Minibinder design against a Cyclobacteriaceae nucleotide-binding protein

Target sequence: MSKSKIFIVHGHEEGIKQSVARFLEKFDLNPVIINELPSESNTIIEQIEKYGDVDYAIVLMTGDDEGRRKGTDTLQERARQNVILELGYFLGKLGRKHVSVIYEKGVEIPSDFSGIIYIPYDYNEAWKVRLVKELKANGFEIDMNNYF

Starting binder: MTEHEVEQMQLKLIIENGMITAELMQIFKEKGNDMTNADKRRVAELKDIQYYNDLMIAELQAIKEELQKILARNQ

The site on this nucleotide-binding protein combines a helical surface, running from E77 to K93, with a loop from E108 to F113. The 75-residue binder meets it mainly through helix 1. Binder H4, E7 and Q8 face the loop, L11, I14 and I15 gather around target I84, and M19, A22 and M25 continue toward target L91 and Y89. From helix 2, binder Q61 and K64 reach target E77.

All structures and binding effects described here are computed, and none is measured. Each round mutates the parent, meaning the best design so far, and is compared with it. Mutations always refer to the binder.

Round 1. H4Y/L11G/I15F gives a large predicted loss. Glycine gives up most of the packing that L11 had on target I84, E108 and P110, while F15 trades I84 and P110 for L87 and L91. Y4 keeps the hydrogen bond to E108, but the pose shifts and binder Q8 loses its bonds to E108 and the I109 backbone. Weaker packing around I84 and P110 probably loosens the hold on the loop.

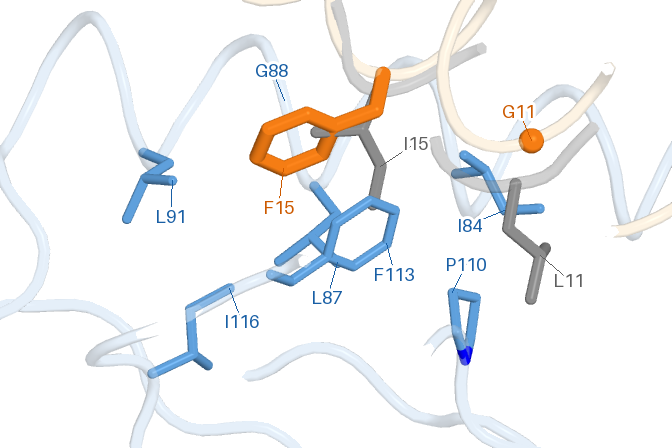
I15F and L11G near target I84, P110 and F113, with old side chains gray, new ones orange and target residues blue. Throughout, dashed lines are the polar contacts of just the one model drawn; the text follows the consensus of the predictions, so the two can differ.

Round 2. I14T/G18F/I57Q also brings a large predicted loss, and the binder cannot be placed reliably. In the parent, I14 lies against target Q81, I84 and L85, G18 skims L85, G88 and Y89, and I57 grazes Q81. Threonine offers less hydrophobic surface, and a ring at 18 may hold the helices apart, but neither effect is isolated.

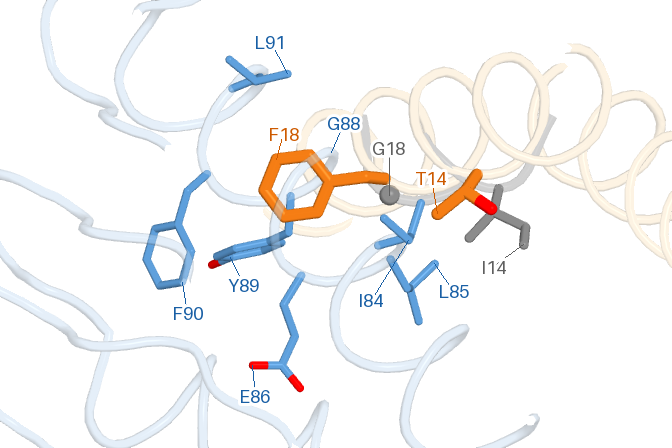
I14T and G18F laid onto the parent's pose, near target I84, L85, G88 and Y89.

Round 3. With E7A/K29L, the result is a predicted loss. Alanine still touches target E108, as the glutamate did, and position 29 stays clear of the target. The contacts do not explain the decline.

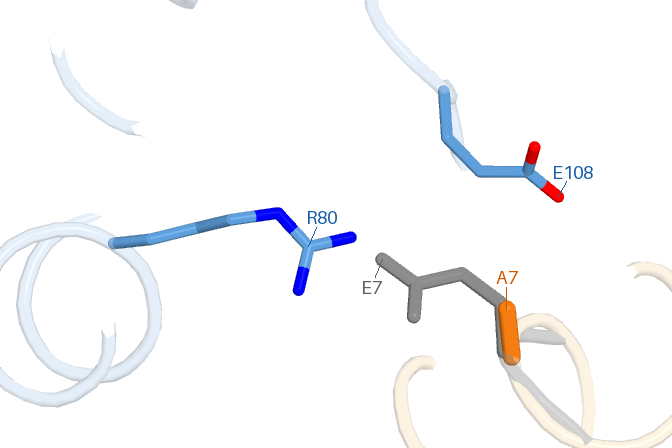
E7A beside target R80 and E108.

Round 4. E3K/L11K/N17Q produces a large predicted loss and leaves the pose uncertain. Binder E3 had no lasting contact and N17 only brushed target L85, so suspicion falls on position 11. Lysine would bring a charge to where leucine covered nonpolar I84 and P110, and burying a charge is usually costly.

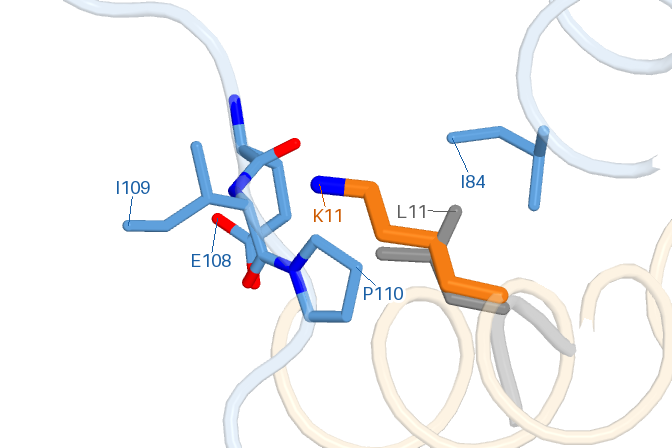
L11K laid onto the parent's pose, near target I84, E108 and P110.

Round 5. E7L/Y51H yields a predicted gain and becomes the parent. L7 rests on target E108 as E7 did, while binder L11 loses its contact with that residue. Leucine may help by supplying a sizeable packing surface without setting one acid beside another. Position 51 has no stable target contact before or after, but a contribution from H51 cannot be excluded.

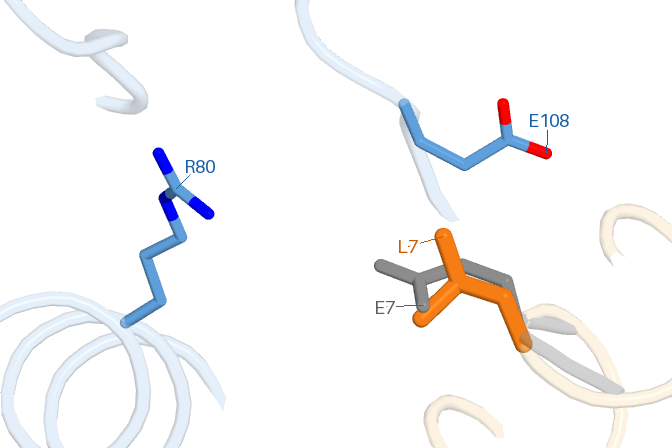
E7L beside target R80 and E108.

Round 6. L7I/Q8P/Q68N leads to a large predicted loss. I7 still meets target E108, and position 68 stays off the interface. P8, however, forfeits the glutamine's hydrogen bonds to E108, S111 and the loop backbone. Binder H4 also loses its bond to E108, and L11 leaves P110. Proline cannot donate hydrogen bonds and tends to distort helices, making it the likeliest cause.

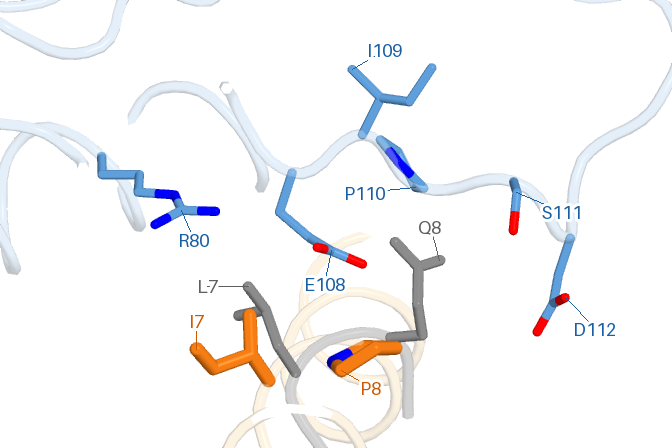
Q8P and L7I along the target loop from E108 to D112.

Round 7. L7R/Q68M leaves predicted binding about level, so L7 stays. Arginine keeps the packing on target E108 and adds a salt bridge, while M68 makes no lasting contact. An exposed ion pair may gain little over the cost of displacing water.

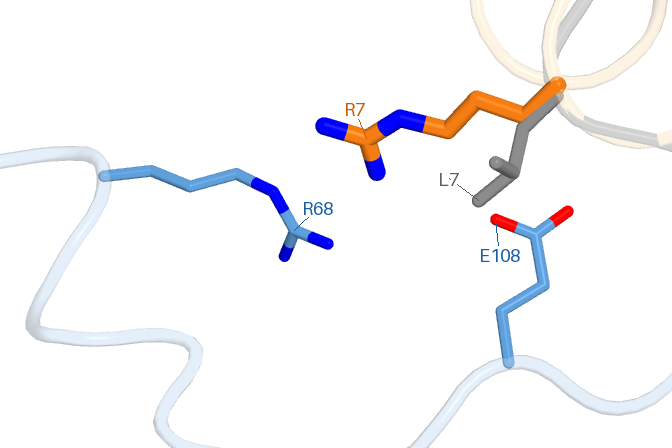
L7R with target R68 and E108.

Round 8. A large predicted loss follows L7M/Q8E/M25F. M7 keeps its contact with target E108, and F25 adds I45 to the E49 and Y89 that methionine touched. E8 retains a hydrogen bond to S111 but loses those to E108 and the backbone of I109 and S111. Glutamate matches glutamine in shape, yet lacks its donor group and brings negative charge toward E108, which plausibly accounts for the damage.

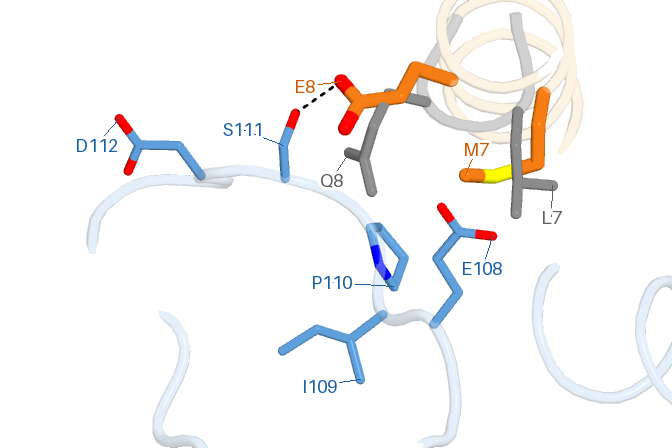
Q8E and L7M near target E108, I109 and S111.

Round 9. L7Q/M19W/M25G registers a large predicted loss. Q7 still lies on target E108. W19 preserves the backbone hydrogen bond to G88 and the contact with L91, but exchanges packing on G88 and F113 for G92, and binder K12 also leaves F113. G25 abandons E49 and Y89. Thinner coverage at this end of the site may be responsible, along with glycine's tendency to weaken a helix.

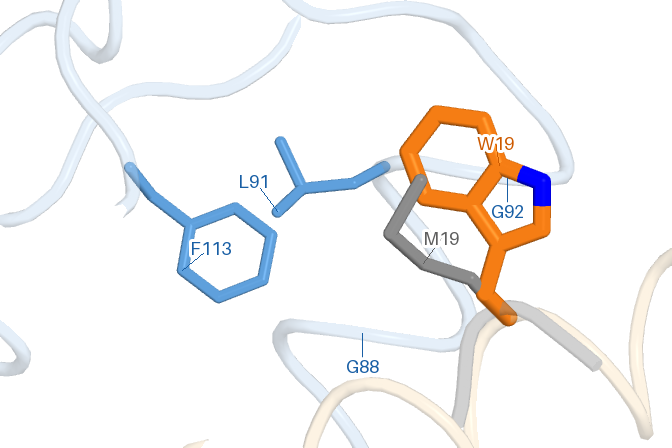
M19W among target G88, L91, G92 and F113.

Round 10. For L11A/I15M/M19W, the outcome is a predicted loss. A11 still reaches target I84 and P110 with a smaller side chain, M15 swaps G88 for L87, and W19 again moves from G88 and F113 toward G92. Binder H4 gains packing on E108. The decline is milder than in round 9, where M25 was removed, but the rounds differ too much to assign a cause.

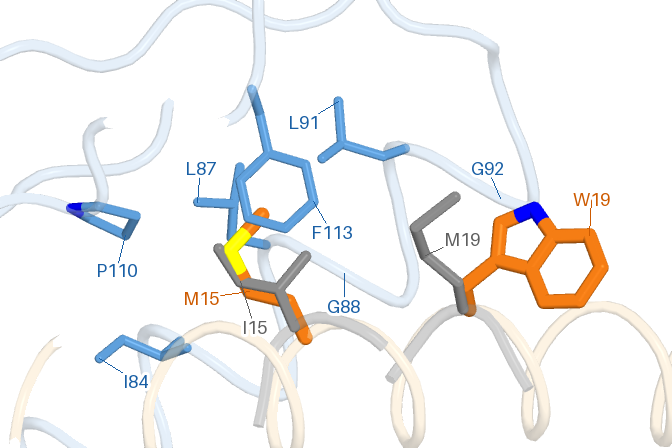
I15M and M19W near target I84, L87, G88, L91 and F113.

Round 11. G18E/M19L/A22L causes a large predicted loss, with no dependable pose. In the parent, G18 and A22 lie over the target's G88 to K93 stretch, and the backbone of M19 bonds to G88. So close an approach probably leaves little room for glutamate at 18 or leucine at 22.

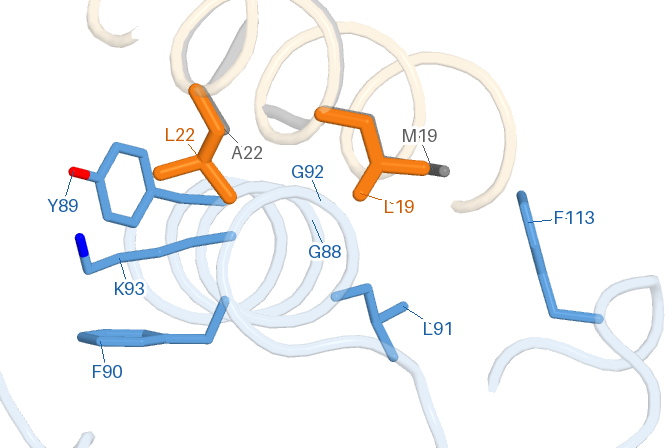
M19L and A22L laid onto the parent's pose, near target G88, Y89, G92 and K93.

Round 12. L11Y/Q26R/K47F delivers a predicted gain and is carried forward. Tyrosine keeps leucine's packing on target I84 and P110, extends it to E108 and I109, and hydrogen-bonds to the E108 backbone. Binder H4 also gains packing on E108. A ring with a polar tip seems well suited to this junction of hydrophobic surface and loop backbone. R26 and F47 make no sustained target contact, so Y11 is the likely contributor, though it is not tested alone.

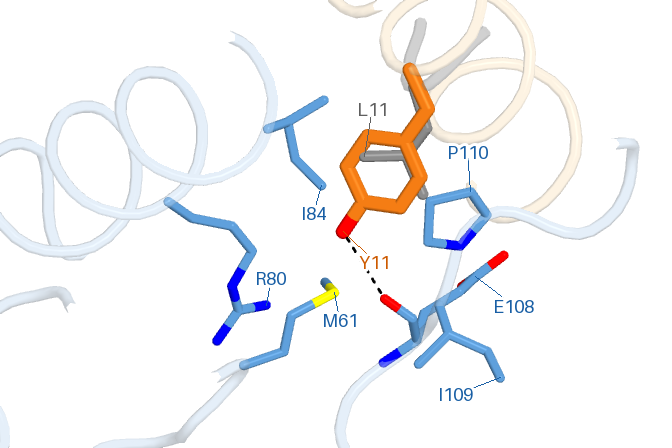
L11Y among target I84, E108, I109 and P110.

Round 13. E59Q/Q61E makes no appreciable predicted difference, and the parent stands. Position 59 is off the interface. E61 replaces a hydrogen bond to target E77 with a close approach of like charges. That this is tolerated suggests the helix 2 contact matters little.

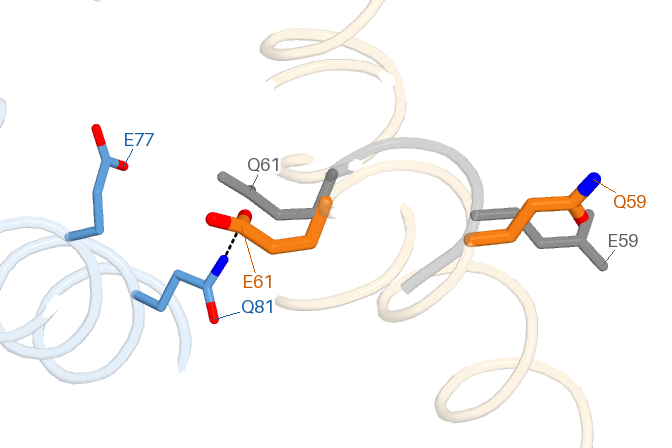
Q61E and E59Q, with target E77 and Q81.

Round 14. L7K/G18F results in a large predicted loss, and no reliable pose emerges. The parent's L7 lies on target E108, and G18 passes just over L85, G88 and Y89. Since arginine was tolerated at 7, lysine is the weaker suspect. Every variant so far that enlarges G18 has lost its pose, which points to crowding, although each has other mutations.

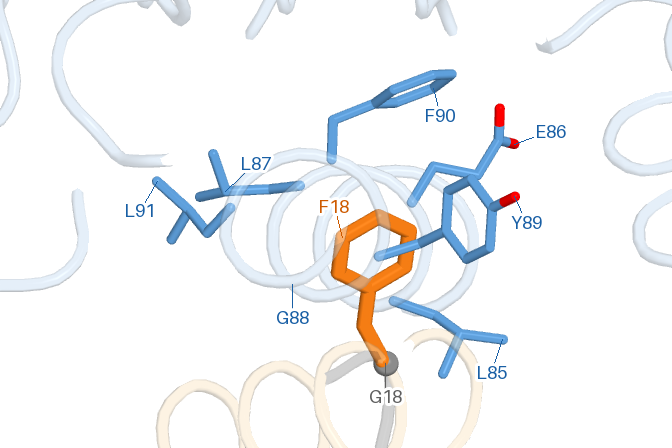
G18F laid onto the parent's pose, near target L85, G88 and Y89.

Round 15. Predicted binding holds steady with I14L/E65A, which is not adopted. L14 keeps target Q81 and I84 but lets go of L85, and binder Y11 trades packing on E108 for M61. Position 65 stays out of contact. Leucine, the same size as isoleucine, appears to cover this patch adequately.

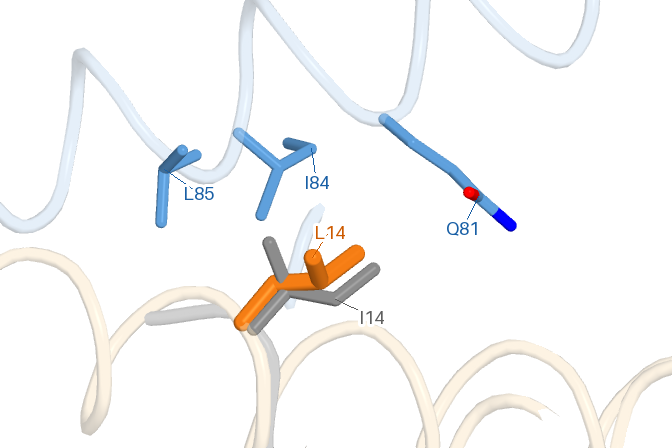
I14L against target Q81, I84 and L85.

Round 16. I14V/M19S/A22I incurs a large predicted loss and has no well-defined placement. Valine and serine shorten side chains that covered target Q81, I84 and L85, and G88 and L91, respectively. Isoleucine adds bulk where A22 met Y89, G92 and K93. Lost packing, crowding or both could be at work.

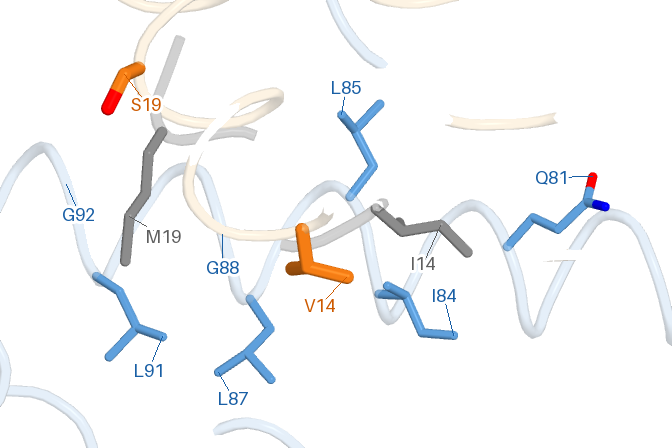
I14V and M19S near target I84, L85, G88 and L91.

Round 17. I14L/A38P/R41K shows neither a predicted gain nor a loss. L14 again touches target Q81 and I84 without L85, and binder Y11 picks up M61. Positions 38 and 41 are away from the target, which may be why proline is tolerated here. The parent is kept.

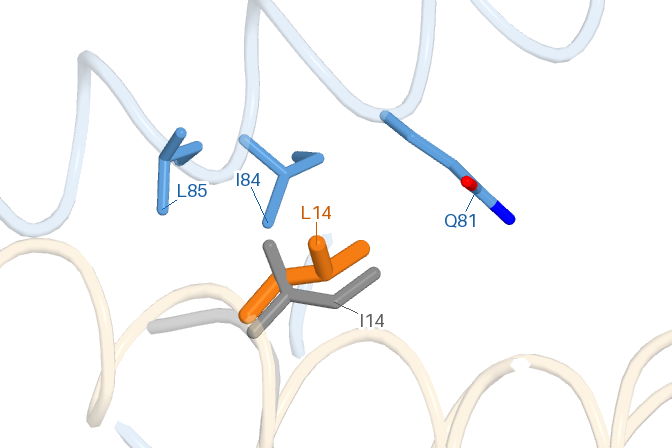
I14L beside target Q81, I84 and L85.

Round 18. I14L/Q68E is predicted to be roughly neutral and does not replace the parent. L14 gives up target L85 as before, and E68 brushes G71 where glutamine had no stable contact. So light a touch would be expected to add little.

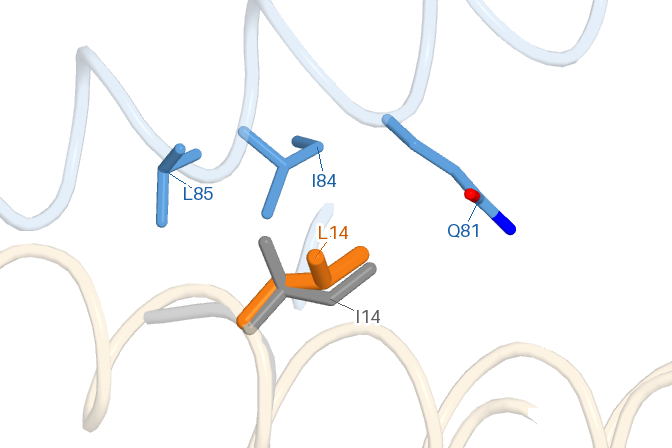
I14L with target Q81, I84 and L85.

Round 19. I14L/A58S/Q68E leaves the prediction essentially unchanged, and the parent remains. L14 packs on target Q81 and I84, binder Y11 gains M61, and S58 makes no lasting contact. E68 now approaches target E77 without evident penalty, again suggesting that this edge tolerates like charges.

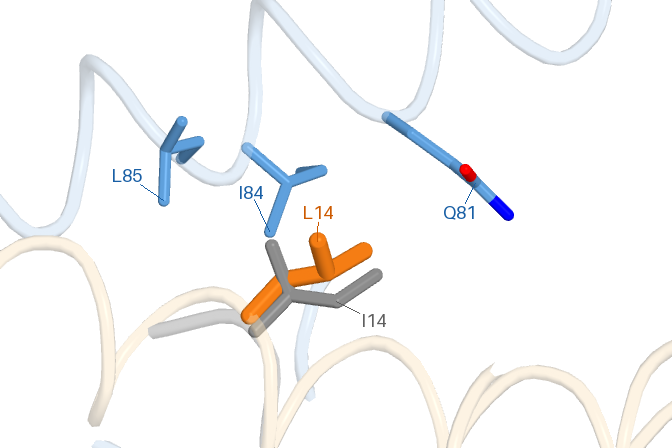
I14L near target Q81, I84 and L85.

The best design comes from round 12 and carries E7L/L11Y/Q26R/K47F/Y51H. It shows a large predicted gain over the start, and its interface is modelled with confidence.

Final binder: MTEHEVLQMQYKLIIENGMITAELMRIFKEKGNDMTNADKRRVAELFDIQHYNDLMIAELQAIKEELQKILARNQ

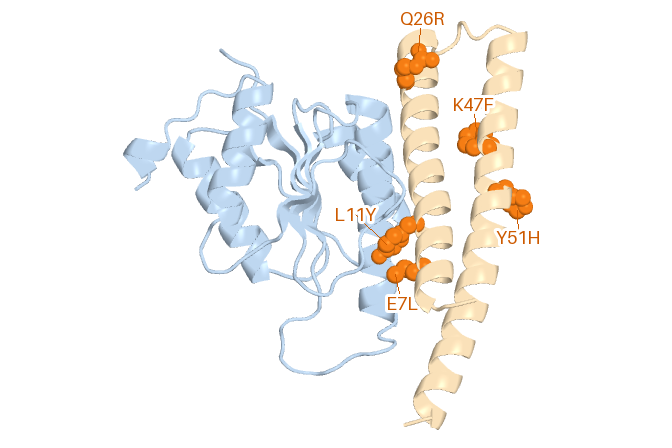
The final complex, with the target pale blue, the binder pale orange and side chains that differ from the start as orange spheres.

The predictions favor a binder whose first helix grips the target's E108 to F113 loop and lies close along I84 to K93. Because mutations came in groups, the preferences for single positions are inferences. At the loop, they favor glutamine at binder position 8 for hydrogen bonding, supported by H4, and tyrosine at 11 to cover target I84 and P110 while bonding to the E108 backbone. Leucine at 7 suits target E108, and arginine does about as well.

Farther along, the favored pattern is isoleucine or leucine at 14, isoleucine at 15, and methionine at 19 and 25, covering the target's I84, L91, F113 and Y89. Between these, G18 and A22 appear to need to stay small so that the helices can meet. Helix 2 tolerates several substitutions, including acids near target E77.

The changes to avoid are those that accompany predicted losses: proline or glutamate at 8, a small or positively charged residue at 11, added bulk at 18 or 22, tryptophan at 19, and shortened side chains at 14, 19 or 25.